Tuning a minibinder against a lysine- and arginine-rich face of a nucleotidyltransferase domain protein

Covering a charged protein surface means taking water away from groups that were comfortable in it, and a binder has to offer something in return. The site on this target, a nucleotidyltransferase domain-containing protein from Candidatus Acidulodesulfobacterales, posed that problem in mixed form. A helix lined with lysines and arginines lay beside strands and loops bearing hydrophobic side chains, aspartates and accessible backbone. All structures and binding effects described here were predicted by computation, and none was measured.

The target sequence: MNNINIQYKDTENTVVILHKAKKIITEEIEKADYKVEAIYLFGSRARGDYKEDSDRDFFVITDKNILKEDMKLMLRSIRRKMADDNISNDVIVKSRYIYENQKRDTGFLSYYVNKKGISL

The starting 92-residue minibinder: EDALTKALKAMGMSDEVVKFFTKRFKKNGAEKLADEDDELYDDLFEHVEKISSNKEKRERLESIVSSASSNSDPVVKKALKIIDSIIKQVFL

Backbone model:
């Protein structure tokens, strides 16, 4: 029996959107020779208090620190591919080392992702 | 003075540079802003990075962007979303 999450009004559309976003993020980051170790949904969509036109906020954990020029190019490519698929989005990328250092400090996004993020 | 102008000035931009960025935002329109103007995004990113070591400037920029009320101008809303995304990437 398939589990259907009744809490999500547009569950089928949400699943399609999240699948497309995960694929775009993973492929573009791995083209630059980084590995995606995790992707979390955070923000209003993760909390359940979103509006229909709210962004989907993605927090991505990579295997190693990303060089500044690589970050610019991968974020550029992700933005374009997300826009092509009509995915209103915000994508934040942190290395595993940065995430682990910040996840217990309330001054950083990593803290809130560690507590309330939804693993994709 | 709107929230976008305040944010750009908080990044250390002169009045002349603010006018330059505002003109580019309006030229692109909300739909194409960061998607098709990579130089604009990169320029904003670098300005945010330049203040990232200064706690007072970081907190001021964060406060301006987070306190921005709803704005009916779609270009201003999109520009503030782009700046907010860069803040998250660089500061947070």
């Amino acid at each position: 029996m398939n589990n259907i999450n009744i809490q999500y009004k547009d569950t089928e559309n949400t699943v399609v959107i999240l699948h497309k976003a995960k694929k775009i993020i993973t492929e573009e980051i791995e083209k630059a020779d980084y590995k995606v170790e995790a992707i979390y949904l955070f923000g209003s969509r993760a909390r359940g208090d979103y509006k229909e036109d709210s962004d989907r906020d993605f927090f991505v954990i990579t295997d190693k620190n990303i060089l500044k020029e690589d970050m610019k190019l991968m974020l550029r490519s992700i933005r374009r591919k997300m826009a092509d698929d009509n995915i209103s989005n915000d994508v934040i990328v942190k290395s595993r080392y940065i995430y682990e250092n910040q996840k217990r400090d309330t001054g950083f996004l990593s803290y809130y992702v560690n507590k309330k993020g939804i693993s994709l | 003075e709107d929230a976008l102008t305040k944010a750009l000035k908080a990044m250390g931009m002169s009045d002349e540079v603010v006018k330059f960025f505002t003109k580019r935002f309006k030229k692109n329109g909300a739909e194409k802003l960061a998607d098709e103007d990579d130089e604009l995004y990169d320029d904003l990113f670098e300005h945010v990075e330049k203040i990232s070591s200064n706690k007072e400037k970081r907190e001021r920029l964060e406060s301006i962007v987070s306190s921005a009320s709803s704005n009916s101008d779609p270009v201003v809303k999109k520009a503030l979303k782009i700046i907010d995304s860069i803040i998250k990437q660089v500061f947070l």

In the starting model, the binder's third helix laid acidic side chains along the target's Lys68, Lys72, Arg76, Arg79 and Arg80. Its fifth helix and tail met the target's Asp55, the strand from Asp90 to Lys94, and Leu109. At each step a script made one swap in the best design so far, which I call the template, and the variant was ranked against that template on predicted binding.

The first step was D38H. The binder's Asp38, in the third helix, rested against the target's Arg76 and formed salt bridges with Arg76, Arg79 and Arg80. The variant ranked about level with the template, which was kept. Histidine still leaned on Arg76, but the bridges were gone, and the binder's Gln89 lost touch with the target's Leu75. An imidazole ring can stack against arginine, which may have offset the missing charge.

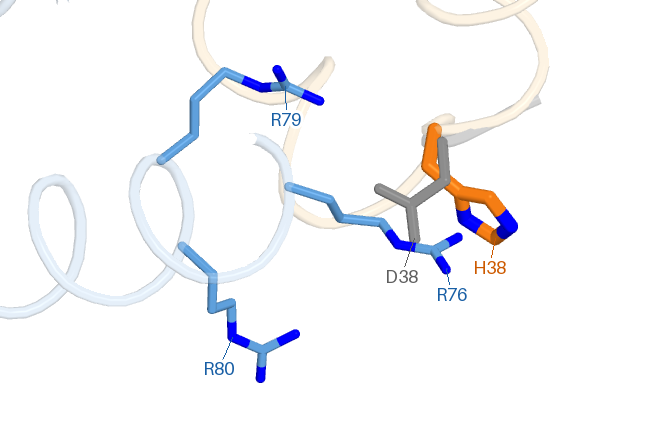
D38H beside the target's Arg76, Arg79 and Arg80, with the old side chain in gray, the new one in orange and target residues in blue. In every panel, a dashed line is a polar contact in that particular model; some don't hold up in repeat predictions, and the text doesn't count them.

Next came I82M, at a fifth-helix isoleucine with no lasting contact with the target. This one ranked higher and became the template. Methionine made no lasting contact either. Elsewhere, the binder's Asp35 gained a salt bridge to the target's Arg80 and came off Ala83, while the binder's Ala34 lost a backbone hydrogen bond to Arg79. The more flexible side chain may have altered the binder's own packing, but the contacts gave no clear explanation.

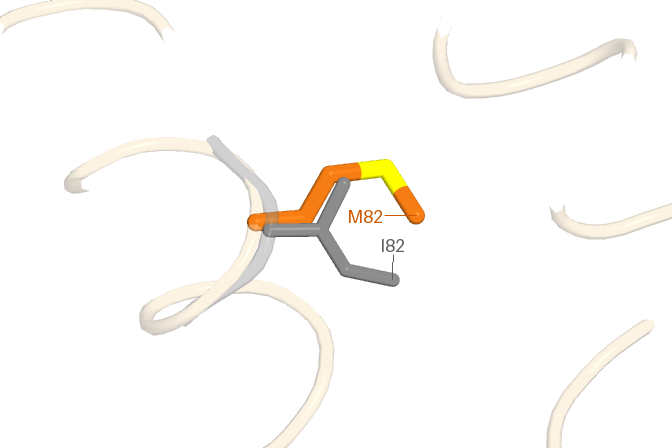
I82M, with no target residue near enough to be drawn.

E46L replaced a third-helix glutamate that formed a salt bridge with the target's Lys72. It ranked lower and was dropped. Leucine found no steady partner, and the binder's Glu49 stopped resting against the target's Lys68. The likely cost was leaving a lysine-rich patch with one less negative charge and no hydrophobic contact to compensate.

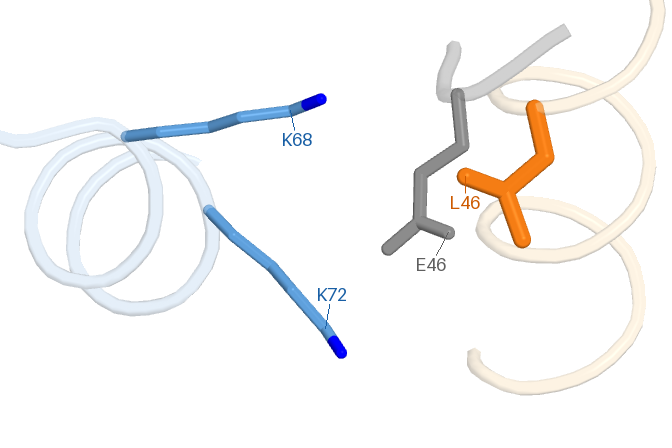
E46L near the target's Lys68 and Lys72.

E46S exchanged the same glutamate, the partner of the target's Lys72, for a small polar residue. The variant ranked below the template. Serine held no steady contact, and the loss of a close approach between like charges, the binder's Asp84 and the target's Asp90, did not rescue it. Since a hydrophobic and a polar replacement had both fallen short, the carboxylate was probably what mattered.

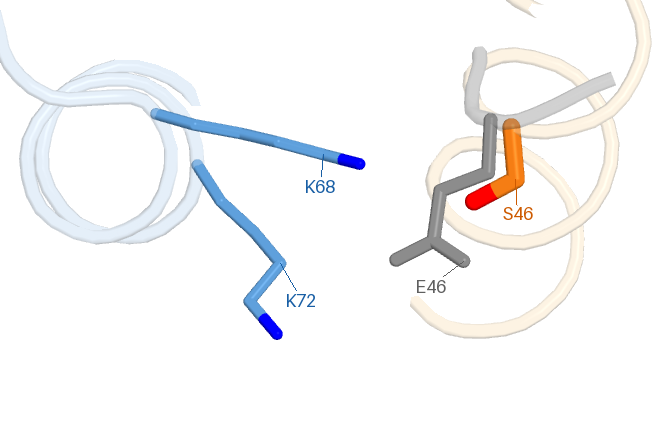
E46S with the target's Lys68 and Lys72.

K77E reversed a charge in the fifth helix, where the binder's Lys77 had no persistent target contact. It ranked far lower. Glutamate had no such contact either, yet the binder shifted on the target. Its Lys81 lost the salt bridge to Asp55, and its Asp42 and Glu49 no longer lay against Lys72 and Lys68. Direct contacts at position 77 could not explain this, though added negative charge may have been unwelcome on a helix facing the target's aspartates.

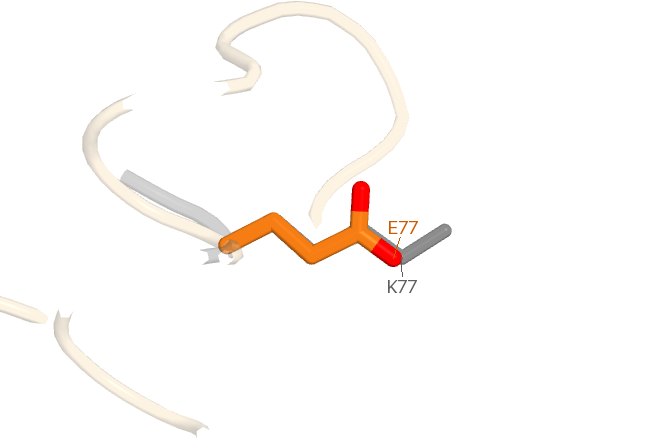
K77E, with the old binder laid onto the new pose and no target residue close enough to draw.

One turn along that helix, K81M removed the charge from a lysine that lay against the target's Asp55 and formed a salt bridge with it. The result ranked far below the template. Methionine only grazed Asp55 and the pose moved, costing the binder its Glu46 bridge to Lys72 and its Glu49 packing against Lys68. Methionine has much of lysine's reach without the ammonium group, so the charge pair probably helped hold the whole binder in register.

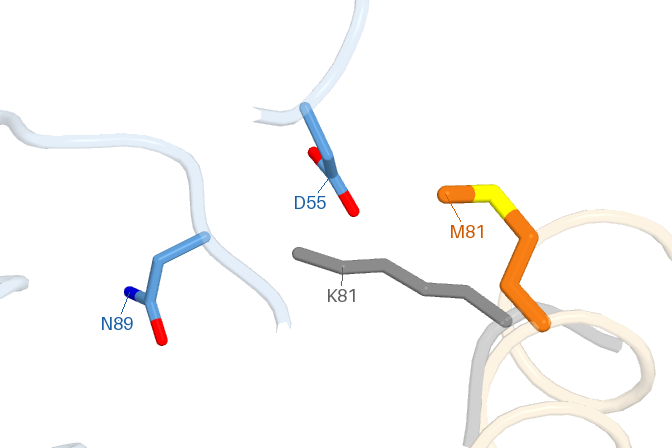
K81M beside the target's Asp55 and Asn89.

S85D changed a fifth-helix serine that hydrogen-bonded to the target's Asp90. This swap ranked far lower, and no reliable binding pose emerged, so there were no new contacts to read. A hydroxyl can donate a hydrogen bond to a carboxylate, whereas another carboxylate would normally repel it, and that was the likely trouble.

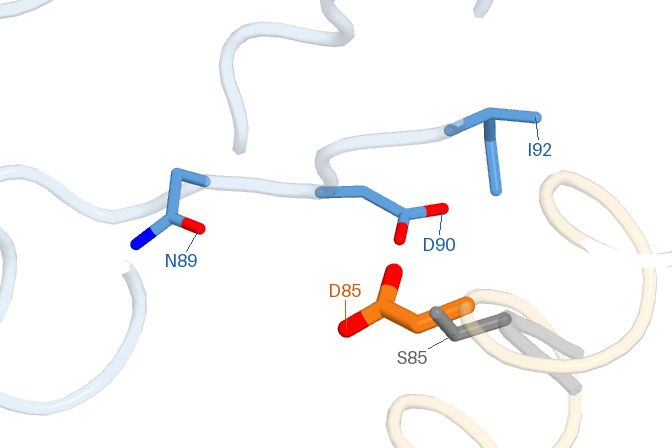
S85D, laid onto the earlier design's pose, with the target's Asn89, Asp90 and Ile92.

D35V took away the aspartate at the start of the third helix, which had a salt bridge to the target's Arg80. The ranking was essentially unchanged, and the template stayed. Valine made no regular contact, and the like-charge approach between the binder's Asp84 and the target's Asp90 also disappeared. The bridge may have been worth little because it lay at the edge of the site, where water competes well.

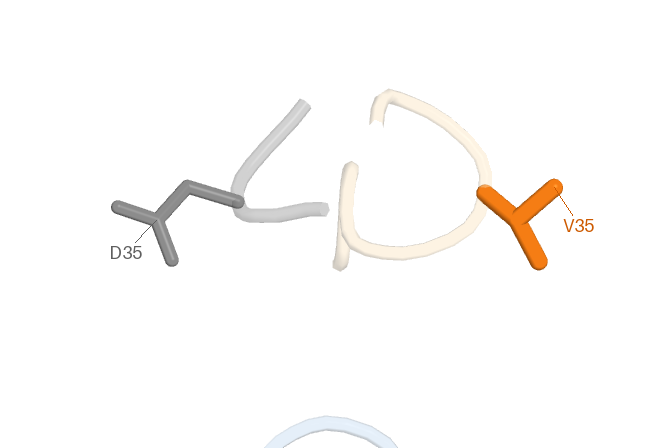
D35V, with the old binder laid onto the new pose and no target residue within drawing range.

A34S added a hydroxyl in the loop just before that helix, where the binder's Ala34 only brushed the target's Arg80. The variant ranked higher and was carried forward alongside I82M. Ser34 made a backbone hydrogen bond to Arg80, and the neighbouring Leu33 settled against the target's Arg79, Arg80 and Ala83. Serine often stabilizes the beginning of a helix, so it may have worked by shaping the loop to fit the target.

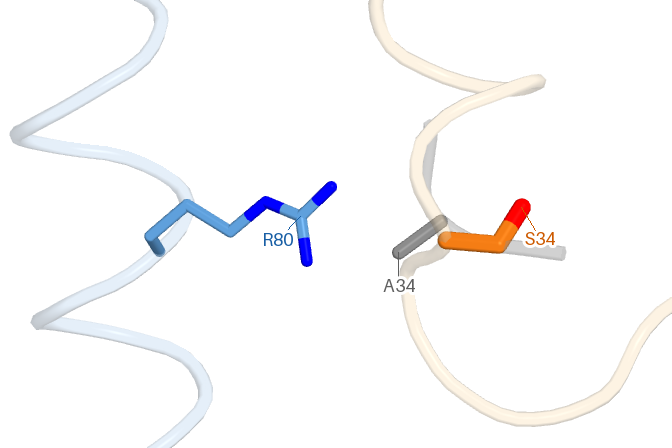
A34S next to the target's Arg80.

L33S then replaced that loop leucine, which lay across the target's Arg79, Arg80 and Ala83. It ranked neither higher nor lower to any clear degree and was not adopted. Serine made only glancing contact with Arg80 and Ala83, and the binder's Ser34 lost its hydrogen bond. This was a reason for caution about the previous step, because the contacts gained there could go at little predicted cost and so did not fully explain the gain.

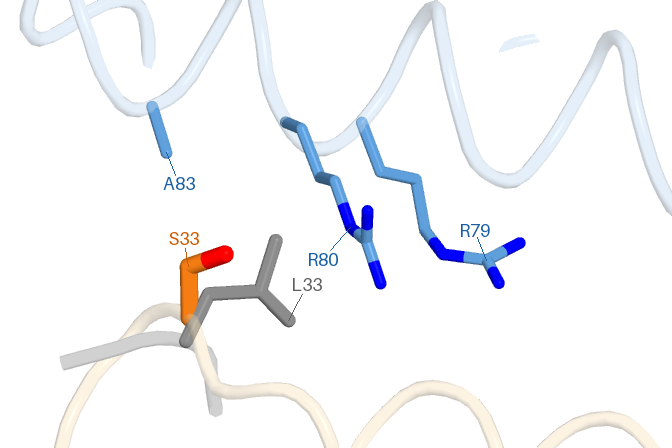
L33S with the target's Arg79, Arg80 and Ala83.

L92Q altered the binder's C-terminal residue, which packed against the target's Leu109 and shared a backbone-to-backbone hydrogen bond with it. The two designs ranked about equally, so leucine stayed. Glutamine gave up the packing and kept the hydrogen bond. That suggested the side chain mattered little here, as a main-chain bond can survive many substitutions.

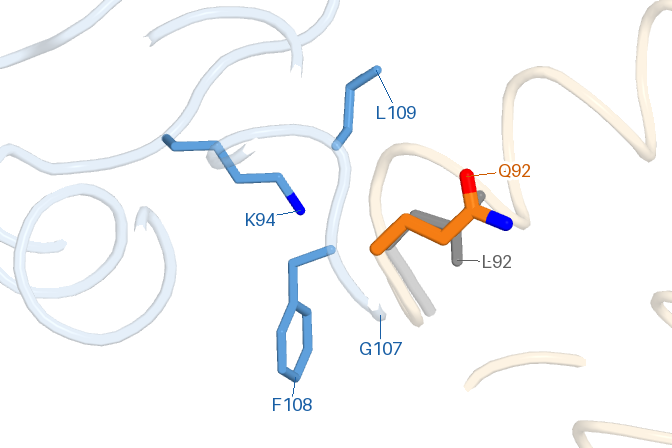
L92Q among the target's Lys94, Gly107, Phe108 and Leu109.

D38T returned to the binder's Asp38, which in this template lay against the target's Arg76 and bridged to Arg79 and Arg80. Threonine ranked lower. It kept the Arg76 contact without the bridges, and the hydrogen bond from the binder's Ser34 to Arg80 went too. Lost charge could not be the whole story, since histidine had been tolerated, albeit in an earlier template. Threonine cannot stack against arginine as a ring can, and its branched side chain suits helices poorly, so either could have contributed.

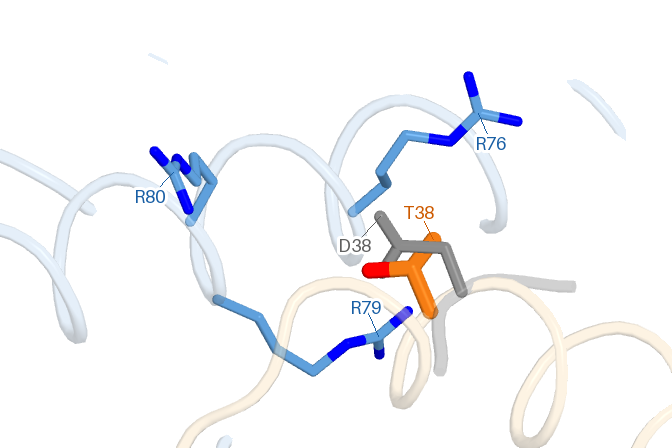
D38T facing the target's Arg76, Arg79 and Arg80.

D35E lengthened the binder's Asp35, the salt-bridge partner of the target's Arg80, by one methylene. It ranked on a par with the template and was set aside. Glutamate kept the charge but scarcely reached Arg80. Together with the valine result, this implied that the bridge from position 35 was dispensable.

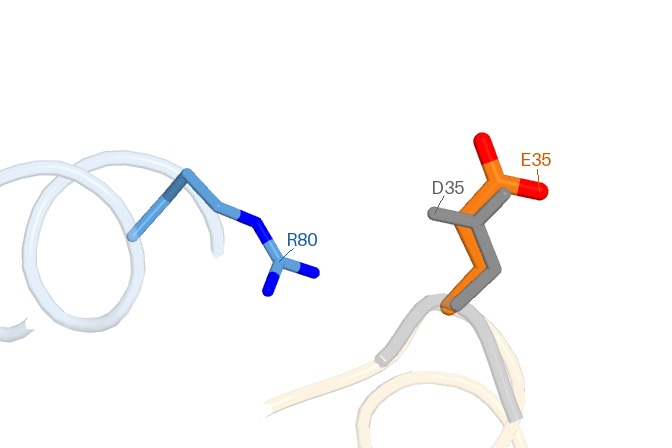
D35E near the target's Arg80.

E46D shortened the binder's Glu46, which by then formed salt bridges with both Lys68 and Lys72 of the target. The swap ranked higher and joined the template. Aspartate kept both bridges, while the binder's Phe45 came to rest on Lys68 and Lys72 and its Gln89 gained contact with Leu75. Unlike leucine and serine, aspartate preserved the charge, and its shorter reach may have let the helix sit closer.

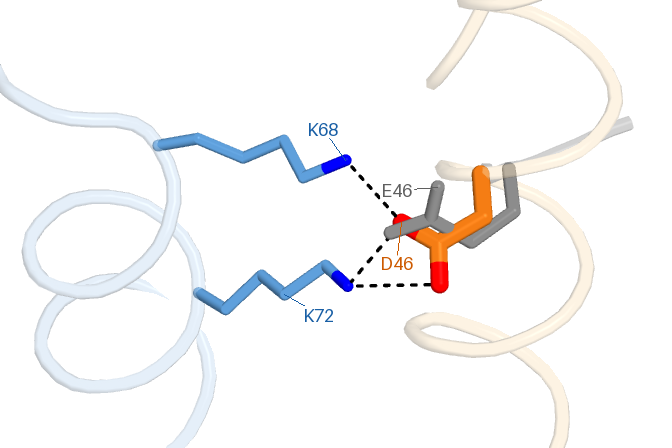
E46D with the target's Lys68 and Lys72.

F45Y put a hydroxyl on the neighbouring ring, which packed against the target's Lys68, Met71 and Lys72. Its rank was about the same, and phenylalanine was retained. Tyrosine stayed on the lysines but lost Met71. Either ring could apparently cover the hydrocarbon stretches of those lysines, and the hydroxyl brought no evident benefit.

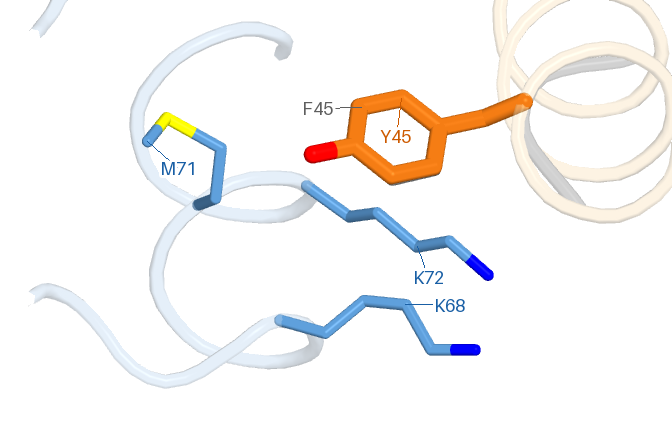
F45Y against the target's Lys68, Met71 and Lys72.

Q89G removed a side chain near the end of the fifth helix. The binder's Gln89 packed against the target's Met71 and Leu75, hydrogen-bonded to the backbone of Val93, and used its own backbone to bond with Lys94. Glycine ranked far lower, with no dependable pose to inspect. Glutamine had linked the target's helix and strand, and glycine probably both emptied that space and loosened the binder's helix. The swap could not separate those effects.

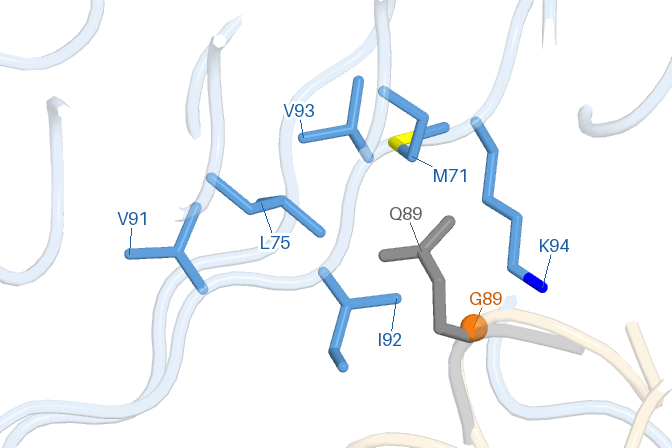
Q89G, laid onto the earlier design's pose, with the target's Met71, Leu75 and Val91 through Lys94.

The best design overall carried A34S, E46D and I82M. It ranked far higher than the start, and its interface was predicted with confidence.

Its sequence: EDALTKALKAMGMSDEVVKFFTKRFKKNGAEKLSDEDDELYDDLFDHVEKISSNKEKRERLESIVSSASSNSDPVVKKALKMIDSIIKQVFL

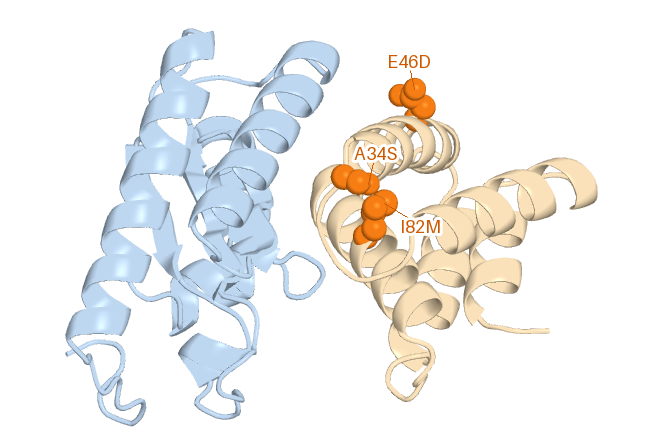
The whole final complex, with the target in pale blue, the binder in pale orange and the side chains that differ from the start as orange spheres.

Along the target's basic helix, the predictions favored an acid at binder position 46 facing Lys68 and Lys72, preferably aspartate, with either aromatic ring tried at 45. They favored keeping Asp38 by the arginines, though histidine was tolerated. Ser34 and Met82 were preferred for reasons that remained uncertain, while positions 33, 35 and 92 were forgiving. The binder's Glu39, Tyr41, Asp42, Glu49 and Lys88 also made contacts but were never tested.

The sharpest predicted demands fell on the binder's fifth helix, which did best with a positive charge at 81 for the target's Asp55, a neutral hydrogen-bond donor at 85 for Asp90, and glutamine at 89 to reach Met71, Leu75 and the strand backbone. The models argued against acids at 77 or 85, removing the charge at 46 or 81, threonine at 38 and glycine at 89. Basic as much of this site was, they favored negative charge opposite its lysines and arginines, and positive or hydrogen-bonding side chains opposite its aspartates.